Scientist: The target is a bacterial DUF4258 domain-containing protein: MKAPKLGRQELLNRVSLALTTGEYRILPHARQRCSERDVSLPDIEVVLEQGHHVPRRDRYDERLFNWSYCFEGQSVDGMPLRVIVAFEGWMLVVTVVRLGGGLEG

The starting binder is an antibody Fv: VH: QVHLVQSGAEVKKPGASVKVSCKASGYISTDYIIHWVRQAPGQRLEWMGWINNGYEVIRYSQKFQDRVTITRDTSASTAYMELSSLRSEDTAVYYCALMMATNGIPGMHIWGQGTMVTVSS VL: DIVMTQSPDSLAVSLGERATINCKSSQNLQLSDKGDNPLAWYQQKPGQPPKLLFYWATTRASGVPDRFSGSGSGTDFTLTISSLQAEDVAVYYCHQFYQLPFTFGGGTKVEIK

Folding the sequences together gives this model.
């Protein structure tokens, strides 16, 4: 049975709580993507704190057996980023995408 | 079981610095956060900051931000809290406390024994 | 900063009787309509570090006796000891993990009457 999808307000509260308490991890794939694209941990944090939820890009992740949630915003230096998160106790940063050439709308 | 063992009591003069260590020992199977909390005699507990065990993120209480430095040594499983420009009102027991990554539990369930720091002229 | 206010400051209770400790926050701590409240209770005996009793306001930590219960939500929280035992003499603190800086209540000293 698939885990239920978080409602918007609960999602925002869980993300905010994870950043406040430090209960999050950057998964190996996301860390590799950050290295490849010069994305720092503060860049991820600012997108999650100040960006916006993109519900149309939320999807069930079969590897995690749970929903992943898409956030978009700008890095500290204004680089447009997409940050994908999920929850397994702590918040997981699943992947990061640098939005080059144009933002998806 | 994880245990936190702190460095011994210290007596300091005003204007000095103190660095308290907190060594985690025992079985640790997951990520954890080390919090630093102090308690002046007869006063409430006061949160100072936390460090993620991955040493990726540190957060400070704004009250202490200009004077406190939290660090860690991964090879020794030890966290440190250094408080500079000490004043008499910094006289307190300083605790480290551990929060484990177990289903998002917001609570400090393992505490060190405390380190008494006395600041007197 | 969120101010955590406990009452009473001290409480004398006969052995086997009920002890009730209140904690009030200056802000609503409830995260969702599911009632998640990032509030913890700690017990501190003389000369010892604090010990976690409850988290999420109502969830008992491992090894905490059944006579302890945590209740409340939003701004009003209660720790109850249904039948006070000698070993329950301590100071009790509430603590919020809702926003930085994390803050503690002023404590409630529980004594035997």
């Amino acid at each position: 049975m698939k885990a239920p999808k978080l409602g918007r307000q609960e999602l925002l509260n869980r993300v905010s709580l994870a950043l406040t308490t430090g209960e999050y991890r950057i998964l190996p794939h996301a860390r590799q993507r950050c290295s490849e694209r010069d994305v720092s941990l503060p860049d991820i944090e600012v997108v999650l704190e100040q960006g916006h939820h993109v519900p149309r890009r939320d999807r069930y992740d079969e590897r995690l057996f749970n929903w992943s949630y898409c956030f978009e915003g700008q890095s500290v230096d204004g680089m447009p980023l997409r940050v994908i998160v999920a929850f397994e106790g702590w918040m997981l940063v699943v992947t990061v995408v640098r939005l080059g050439g144009g933002l998806e709308g | 079981q994880v245990h936190l063992v702190q460095s011994g009591a210290e007596v300091k003069k005003p204007g000095a610095s103190v660095k308290v260590s907190c060594k985690a020992s025992g079985y640790i199977s997951t990520d954890y956060i080390i919090h630093w909390v102090r308690q002046a005699p007869g006063q409430r507990l006061e949160w100072m900051g936390w460090i993620n065990n991955g040493y990726e993120v540190i957060r400070y209480s704004q009250k202490f931000q200009d004077r406190v430095t939290i660090t860690r040594d991964t090879s020794a499983s030890t966290a440190y809290m250094e408080l500079s420009s000490l004043r008499s009102e910094d006289t307190a027991v300083y605790y480290c406390a551990l929060m484990m990554a177990t289903n998002g539990i917001p609570g400090m369930h393992i505490w060190g024994q405390g380190t008494m720091v006395t600041v007197s002229s | 900063d969120i101010v955590m206010t406990q009452s009473p400051d001290s409480l004398a209770v006969s052995l086997g009787e009920r002890a009730t400790i209140n904690c009030k926050s200056s802000q609503n701590l409830q995260l969702s309509d599911k009632g998640d409240n990032p509030l913890a209770w700690y017990q501190q005996k003389p000369g010892q570090p604090p010990k976690l009793l409850f988290y999420w306001a109502t969830t008992r930590a491992s090894g905490v006796p059944d006579r302890f219960s945590g209740s409340g939500s939003g701004t009003d929280f209660t720790l109850t000891i249904s039948s006070l035992q000698a070993e329950d003499v301590a100071v009790y603190y509430c603590h919020q993990f809702y926003q930085l800086p994390f803050t503690f209540g002023g404590g409630t000293k529980v004594e035997i009457k």

How does it sit?

Colleague: All structures and outcomes here are predicted by computation, with none measured. Numbering is sequential along each chain. Binder residues are marked HC or LC, for heavy or light chain, and unmarked residues are the target's.

HC Trp50, LC Leu100 and LC Phe102 gather around Thr20 and Thr21 at a helix end. HC Ile33 and HC Met99 meet the following loop, Gly22 and Glu23, and HC Ala101 lies against Trp90. HC Asp31 and HC Arg59 form salt bridges with Arg25 and Glu45, while the light chain extends to Asn13 and Leu17. Each mutant is compared with the parent sequence, the best design so far.

Scientist: Would HC Thr102Lys strengthen the grip on the target?

Colleague: No, the predicted grip is far weaker. This CDR-H3 threonine only grazes Trp90, yet with lysine the binder has no reliable placement. A long, charged side chain may not fit there.

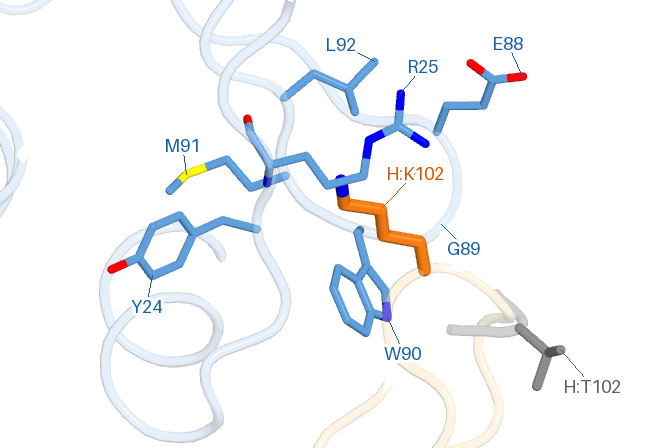
HC Thr102Lys overlaid on the parent's pose near Arg25 and Trp90, with the old side chain gray, the new one orange and target residues blue. In every panel, a dashed line is a polar contact in that particular model; the text follows the consensus of the predictions, so the two can differ.

Scientist: What does HC Ile33Trp do to complex formation?

Colleague: It is predicted to be strongly disfavoured. The CDR-H1 isoleucine rests against Gly22 and Trp90, and tryptophan leaves the pose uncertain, probably because its rings need too much room.

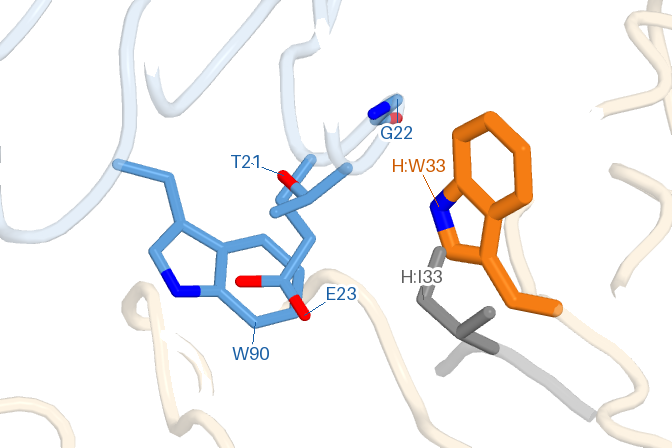
HC Ile33Trp beside Gly22 and Trp90.

Scientist: Is binding enhanced by HC Ile33Val, HC Arg59Thr and HC Met99Phe together?

Colleague: No, predicted binding is diminished, with no dependable pose. Threonine cannot reproduce the salt bridge to Glu45, but the residues against Gly22, Trp90 and Glu23 also change, so the cause is unresolved.

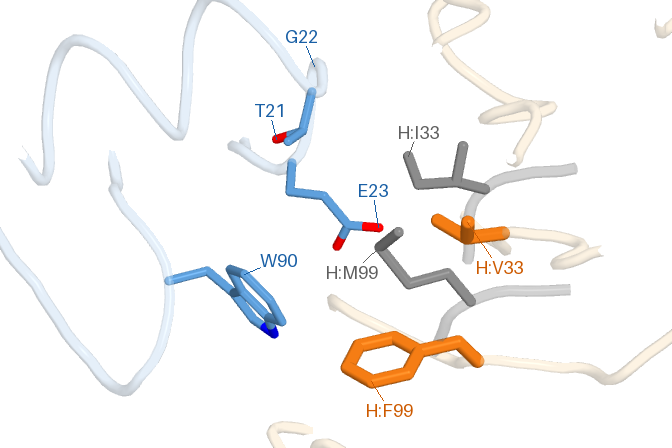
HC Ile33Val and HC Met99Phe near Gly22, Glu23 and Trp90.

Scientist: Would HC Ala101Leu tighten the hold?

Colleague: Yes, the modelled hold is stronger. Leucine keeps alanine's contact with Trp90 and adds a backbone hydrogen bond to it. The larger nonpolar side chain may seat CDR-H3 better, although HC Asp31 and HC Ile33 lose Trp90, and HC Asn52 loses its bond to Gly22. This becomes the parent sequence.

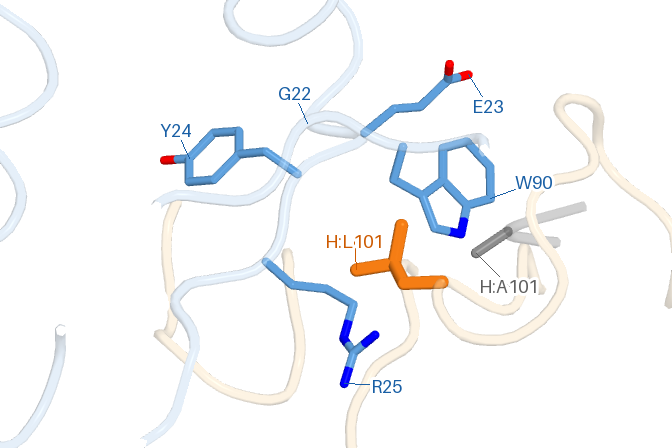
HC Ala101Leu with Glu23, Arg25 and Trp90.

Scientist: Predict how HC Trp50Leu, HC Asn103Val and HC Ile105Trp affect complex formation.

Colleague: It is expected to be heavily disfavoured, and no clear pose emerges. HC Trp50 covers Thr20 through Gly22 and hydrogen bonds to the Thr20 backbone, which leucine's side chain cannot do. The other two positions only brush Trp90, but may also contribute.

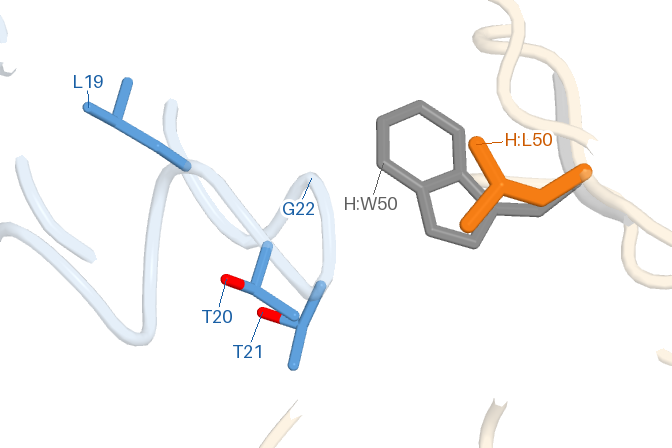
HC Trp50Leu overlaid on the parent's pose by Thr20, Thr21 and Gly22.

Scientist: Is binding enhanced by HC Tyr55Leu, HC Val57Ala and LC Asp33Gly?

Colleague: Yes, in the prediction. In CDR-H2, leucine gives up tyrosine's hydrogen bonds to Ile26 and Arg31 and lies along the strand from Tyr24 to Ile26. Alanine largely withdraws from Leu41, the glycine just reaches Gln9, and HC Asn52 regains its bond to Gly22. No single substitution can take the credit, and all three carry forward.

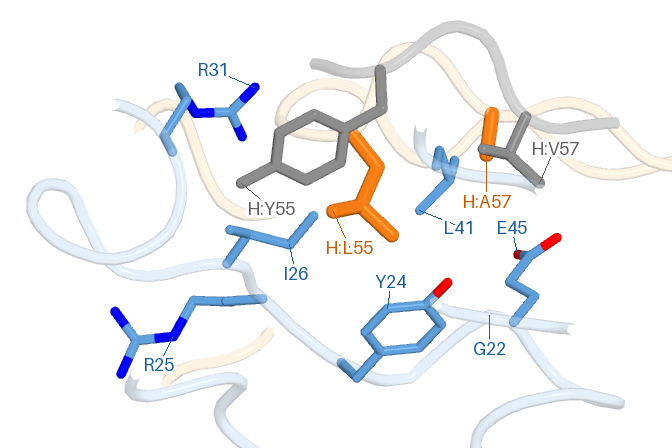
HC Tyr55Leu and HC Val57Ala near Tyr24, Ile26 and Leu41.

Scientist: Would HC Leu55Asn strengthen the grip?

Colleague: Yes, it strengthens predicted binding. Packing along the strand gives way to a hydrogen bond with the Tyr24 backbone, and a small amide plausibly suits that exposed backbone. Elsewhere, HC Ile33 recovers Trp90 and LC Phe97 meets Leu17. Asparagine joins the parent sequence.

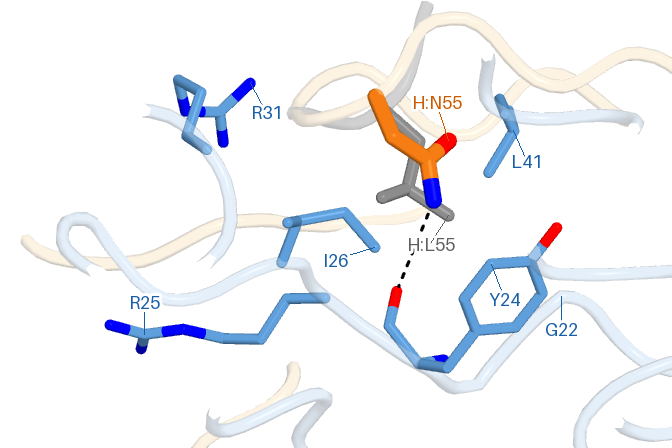
HC Leu55Asn beside Tyr24, Arg25 and Ile26.

Scientist: How does complex formation respond to HC Ile105Asp, LC Ser32Asn and LC Phe102Leu?

Colleague: It is predicted to be disfavoured. HC position 105 has no lasting contact either way, and the asparagine keeps serine's contacts with Gln9 and Asn13. Leucine loses most of phenylalanine's packing on Thr20 and Thr21, and LC Phe97 leaves Leu17, but this mutant cannot assign blame.

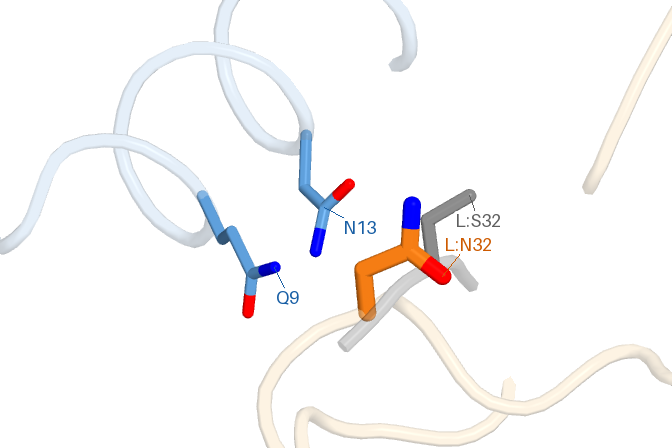
LC Ser32Asn with Gln9 and Asn13.

Scientist: Does LC Phe97Arg enhance binding?

Colleague: No, computed binding is diminished. This CDR-L3 position trades packing on Leu17 for a salt bridge with Glu23, and LC Pro38 also loses Leu17. The charge pair apparently does not repay the lost nonpolar contact.

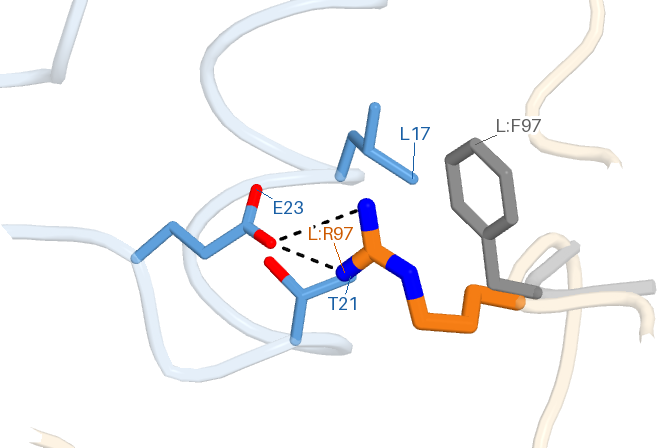
LC Phe97Arg near Leu17, Thr21 and Glu23.

Scientist: Would HC Ile33Gln give a firmer grip?

Colleague: No, the modelled grip weakens sharply and the pose becomes uncertain. A longer, polar side chain seems a poor replacement for isoleucine against Gly22 and Trp90.

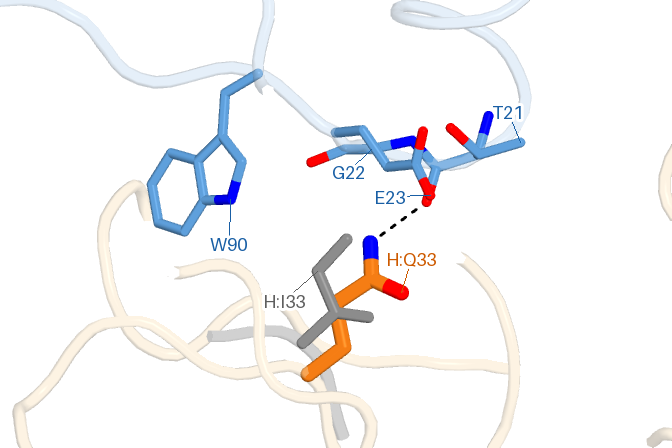
HC Ile33Gln among Gly22, Glu23 and Trp90.

Scientist: What is the forecast for complex formation with HC Ile33Tyr?

Colleague: It is predicted to be strongly disfavoured, again without a trustworthy pose. As with tryptophan, an aromatic ring probably crowds the space by Gly22 and Trp90.

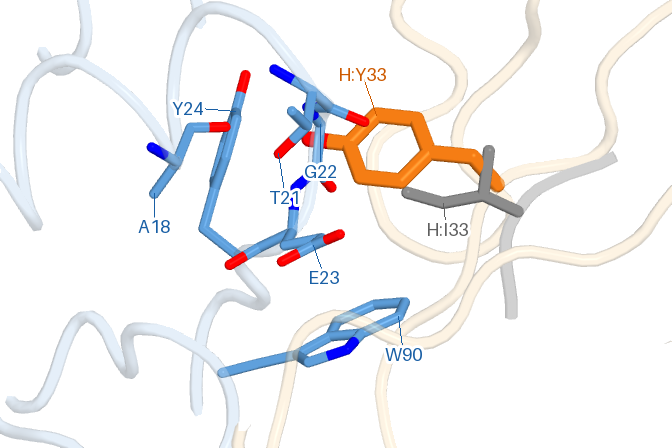
HC Ile33Tyr overlaid on the parent's pose near Gly22 and Trp90.

Scientist: Is binding enhanced in the HC Asn55Val mutant?

Colleague: No, predicted binding is essentially unaltered. Valine replaces the Tyr24 hydrogen bond with packing on Tyr24, Arg25, Ile26 and Leu41. That bond is evidently dispensable, and compactness may be what both residues offer over leucine. The parent sequence keeps asparagine.

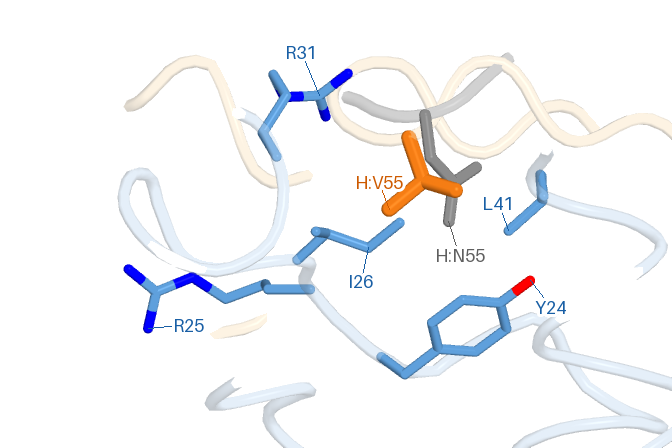
HC Asn55Val with Tyr24, Arg25, Ile26 and Leu41.

Scientist: Would LC Ser32Gly strengthen the hold?

Colleague: No, it weakens the predicted hold. Glycine preserves the backbone hydrogen bond to Asn13 but loses serine's contact with Gln9. It may also make CDR-L1 more flexible.

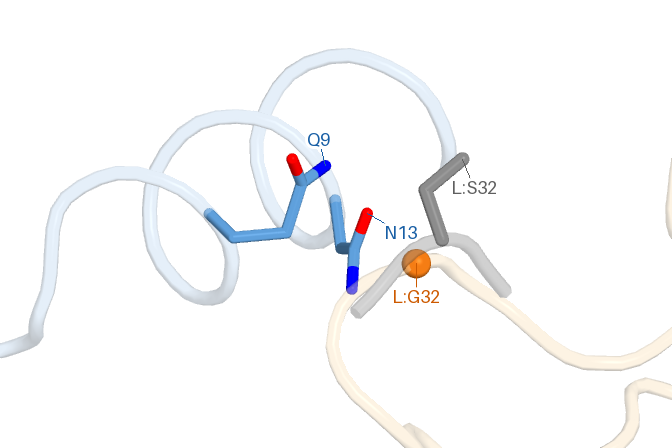
LC Ser32Gly beside Gln9 and Asn13.

Scientist: Predict the effect of HC Ile33Thr on complex formation.

Colleague: It is expected to be disfavoured. Threonine hydrogen bonds to the Gly22 backbone but loses isoleucine's packing on Gly22 and Trp90. The penalty is milder than glutamine's, suggesting that a small branched shape fits but does better when nonpolar.

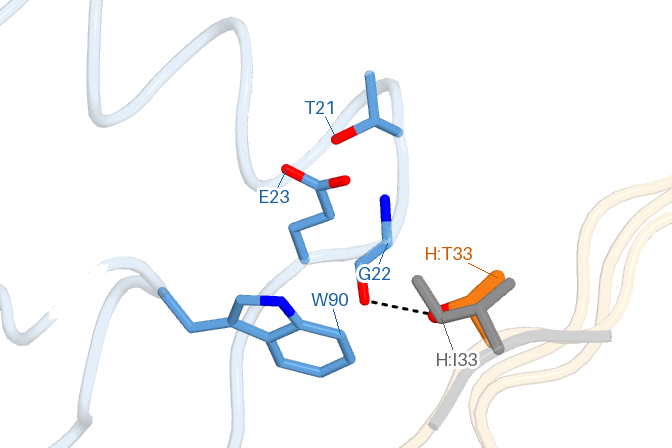
HC Ile33Thr near Gly22 and Trp90.

Scientist: Is binding enhanced by HC Met99Arg, LC Thr59Ser and LC Phe102Leu?

Colleague: No, modelled binding barely changes, so the parent sequence stands. Arginine keeps methionine's packing on Glu23 and adds a salt bridge, while leucine again mostly lets go of Thr20 and Thr21. LC position 59 makes no stable contact. A gain and a loss may cancel, though neither is isolated.

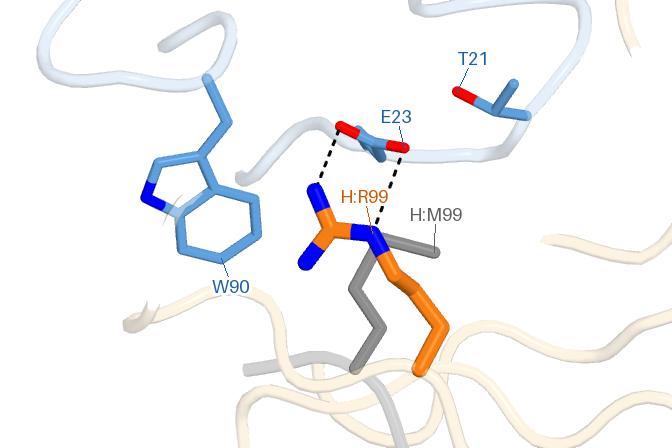
HC Met99Arg with Thr21, Glu23 and Trp90.

Scientist: Would HC Trp50Ser strengthen the grip?

Colleague: No, the predicted grip is much weaker. Serine only skims Thr21, losing tryptophan's bond to the Thr20 backbone and its broad cover of Thr20 through Gly22. The binder shifts, and new hydrogen bonds from HC Arg59 to Leu19 and Thr20 do not compensate. The large ring appears to anchor the pose.

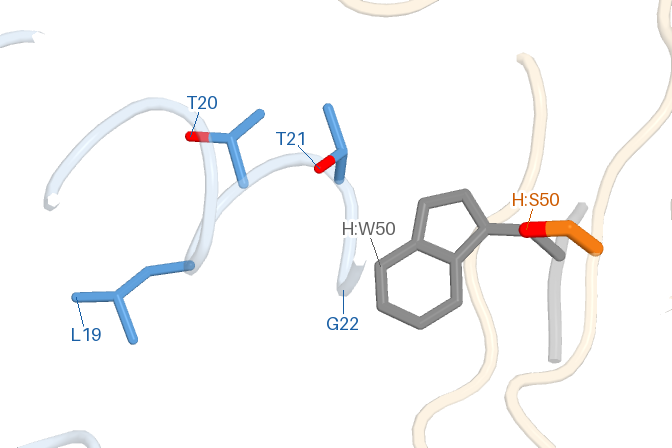
HC Trp50Ser by Thr20, Thr21 and Gly22.

Scientist: What do HC Ile33Val and HC Met99Phe together do to complex formation?

Colleague: It is predicted to be favoured, and both enter the parent sequence. Valine keeps Gly22 and Trp90 and adds Glu23, while phenylalanine has less contact with Glu23 than methionine. CDR-H3 appears to resettle: HC Leu101 leaves Trp90 for Thr21 and a backbone hydrogen bond to Glu23, and HC Thr102 reaches Leu17, which LC Phe97 releases. The credit belongs to the pair. Their earlier setback alongside HC Arg59Thr casts suspicion on that substitution, although the parent differs.

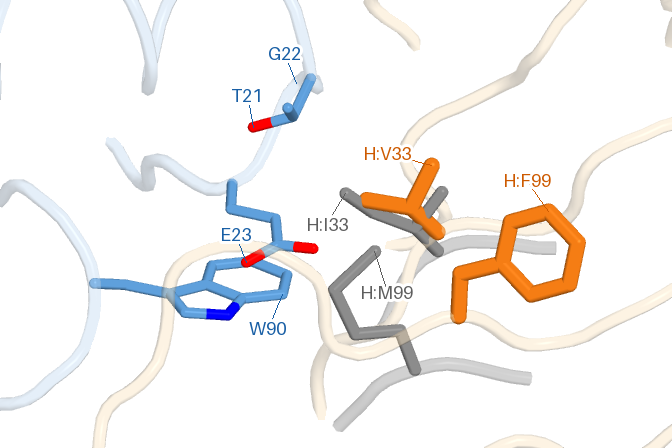
HC Ile33Val and HC Met99Phe with Thr21, Gly22, Glu23 and Trp90.

Scientist: Is binding enhanced by HC Arg59Thr, LC Leu100Glu and LC Phe102Tyr?

Colleague: No, predicted binding is greatly diminished. The Glu45 salt bridge disappears, and glutamate puts a charge against Thr20 where leucine lay. Tyrosine hydrogen bonds to the Thr20 and Thr21 backbone but loses packing on Thr21. The pose shifts and CDR-H3 loses contacts. Any of the three could be responsible.

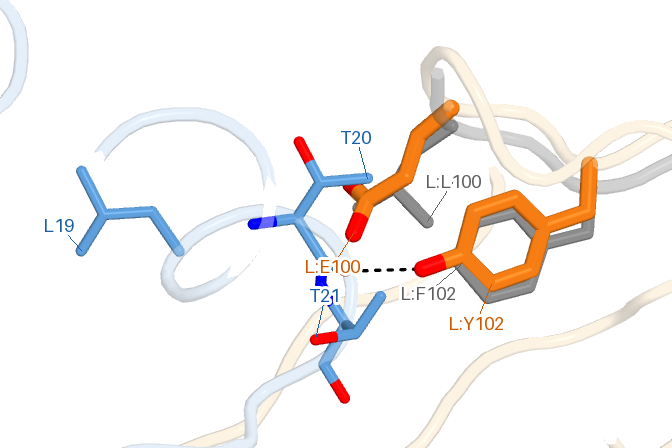
LC Phe102Tyr and LC Leu100Glu near Leu19, Thr20 and Thr21.

Scientist: Which design comes out best overall?

Colleague: The one carrying HC Ile33Val, HC Tyr55Asn, HC Val57Ala, HC Met99Phe, HC Ala101Leu and LC Asp33Gly. It is predicted to bind far better than the start, with a confidently modelled interface: VH: QVHLVQSGAEVKKPGASVKVSCKASGYISTDYVIHWVRQAPGQRLEWMGWINNGNEAIRYSQKFQDRVTITRDTSASTAYMELSSLRSEDTAVYYCALFMLTNGIPGMHIWGQGTMVTVSS VL: DIVMTQSPDSLAVSLGERATINCKSSQNLQLSGKGDNPLAWYQQKPGQPPKLLFYWATTRASGVPDRFSGSGSGTDFTLTISSLQAEDVAVYYCHQFYQLPFTFGGGTKVEIK

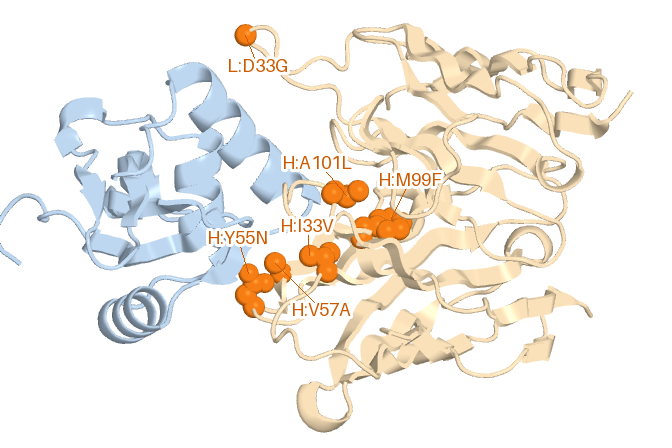
The final complex, with the target pale blue, the binder pale orange and side chains that differ from the start as orange spheres.

Scientist: So what does this target want from a binder?

Colleague: The predictions favour close packing around Thr20 through Glu23, with hydrogen bonds to the nearby backbone. HC position 50 needs tryptophan's breadth, and HC position 33 a compact, branched, nonpolar residue against Gly22 and Trp90. In CDR-H3, they favour HC Leu101 and HC Thr102, with HC Phe99 when paired with HC Val33. HC position 55 suits a small residue, asparagine or valine, beside Tyr24, and LC Ser32 holds Gln9 and Asn13.

HC Asp31 keeps its salt bridge to Arg25. Retaining HC Arg59 opposite Glu45, and LC Leu100 and LC Phe102 over Thr20, also looks prudent, though none is tested alone.

The predictions argue against aromatic or polar residues at HC position 33, a small residue at HC position 50, lysine at HC position 102, arginine at LC position 97 and glycine at LC position 32. A new hydrogen bond or salt bridge often fails to repay the packing it replaces.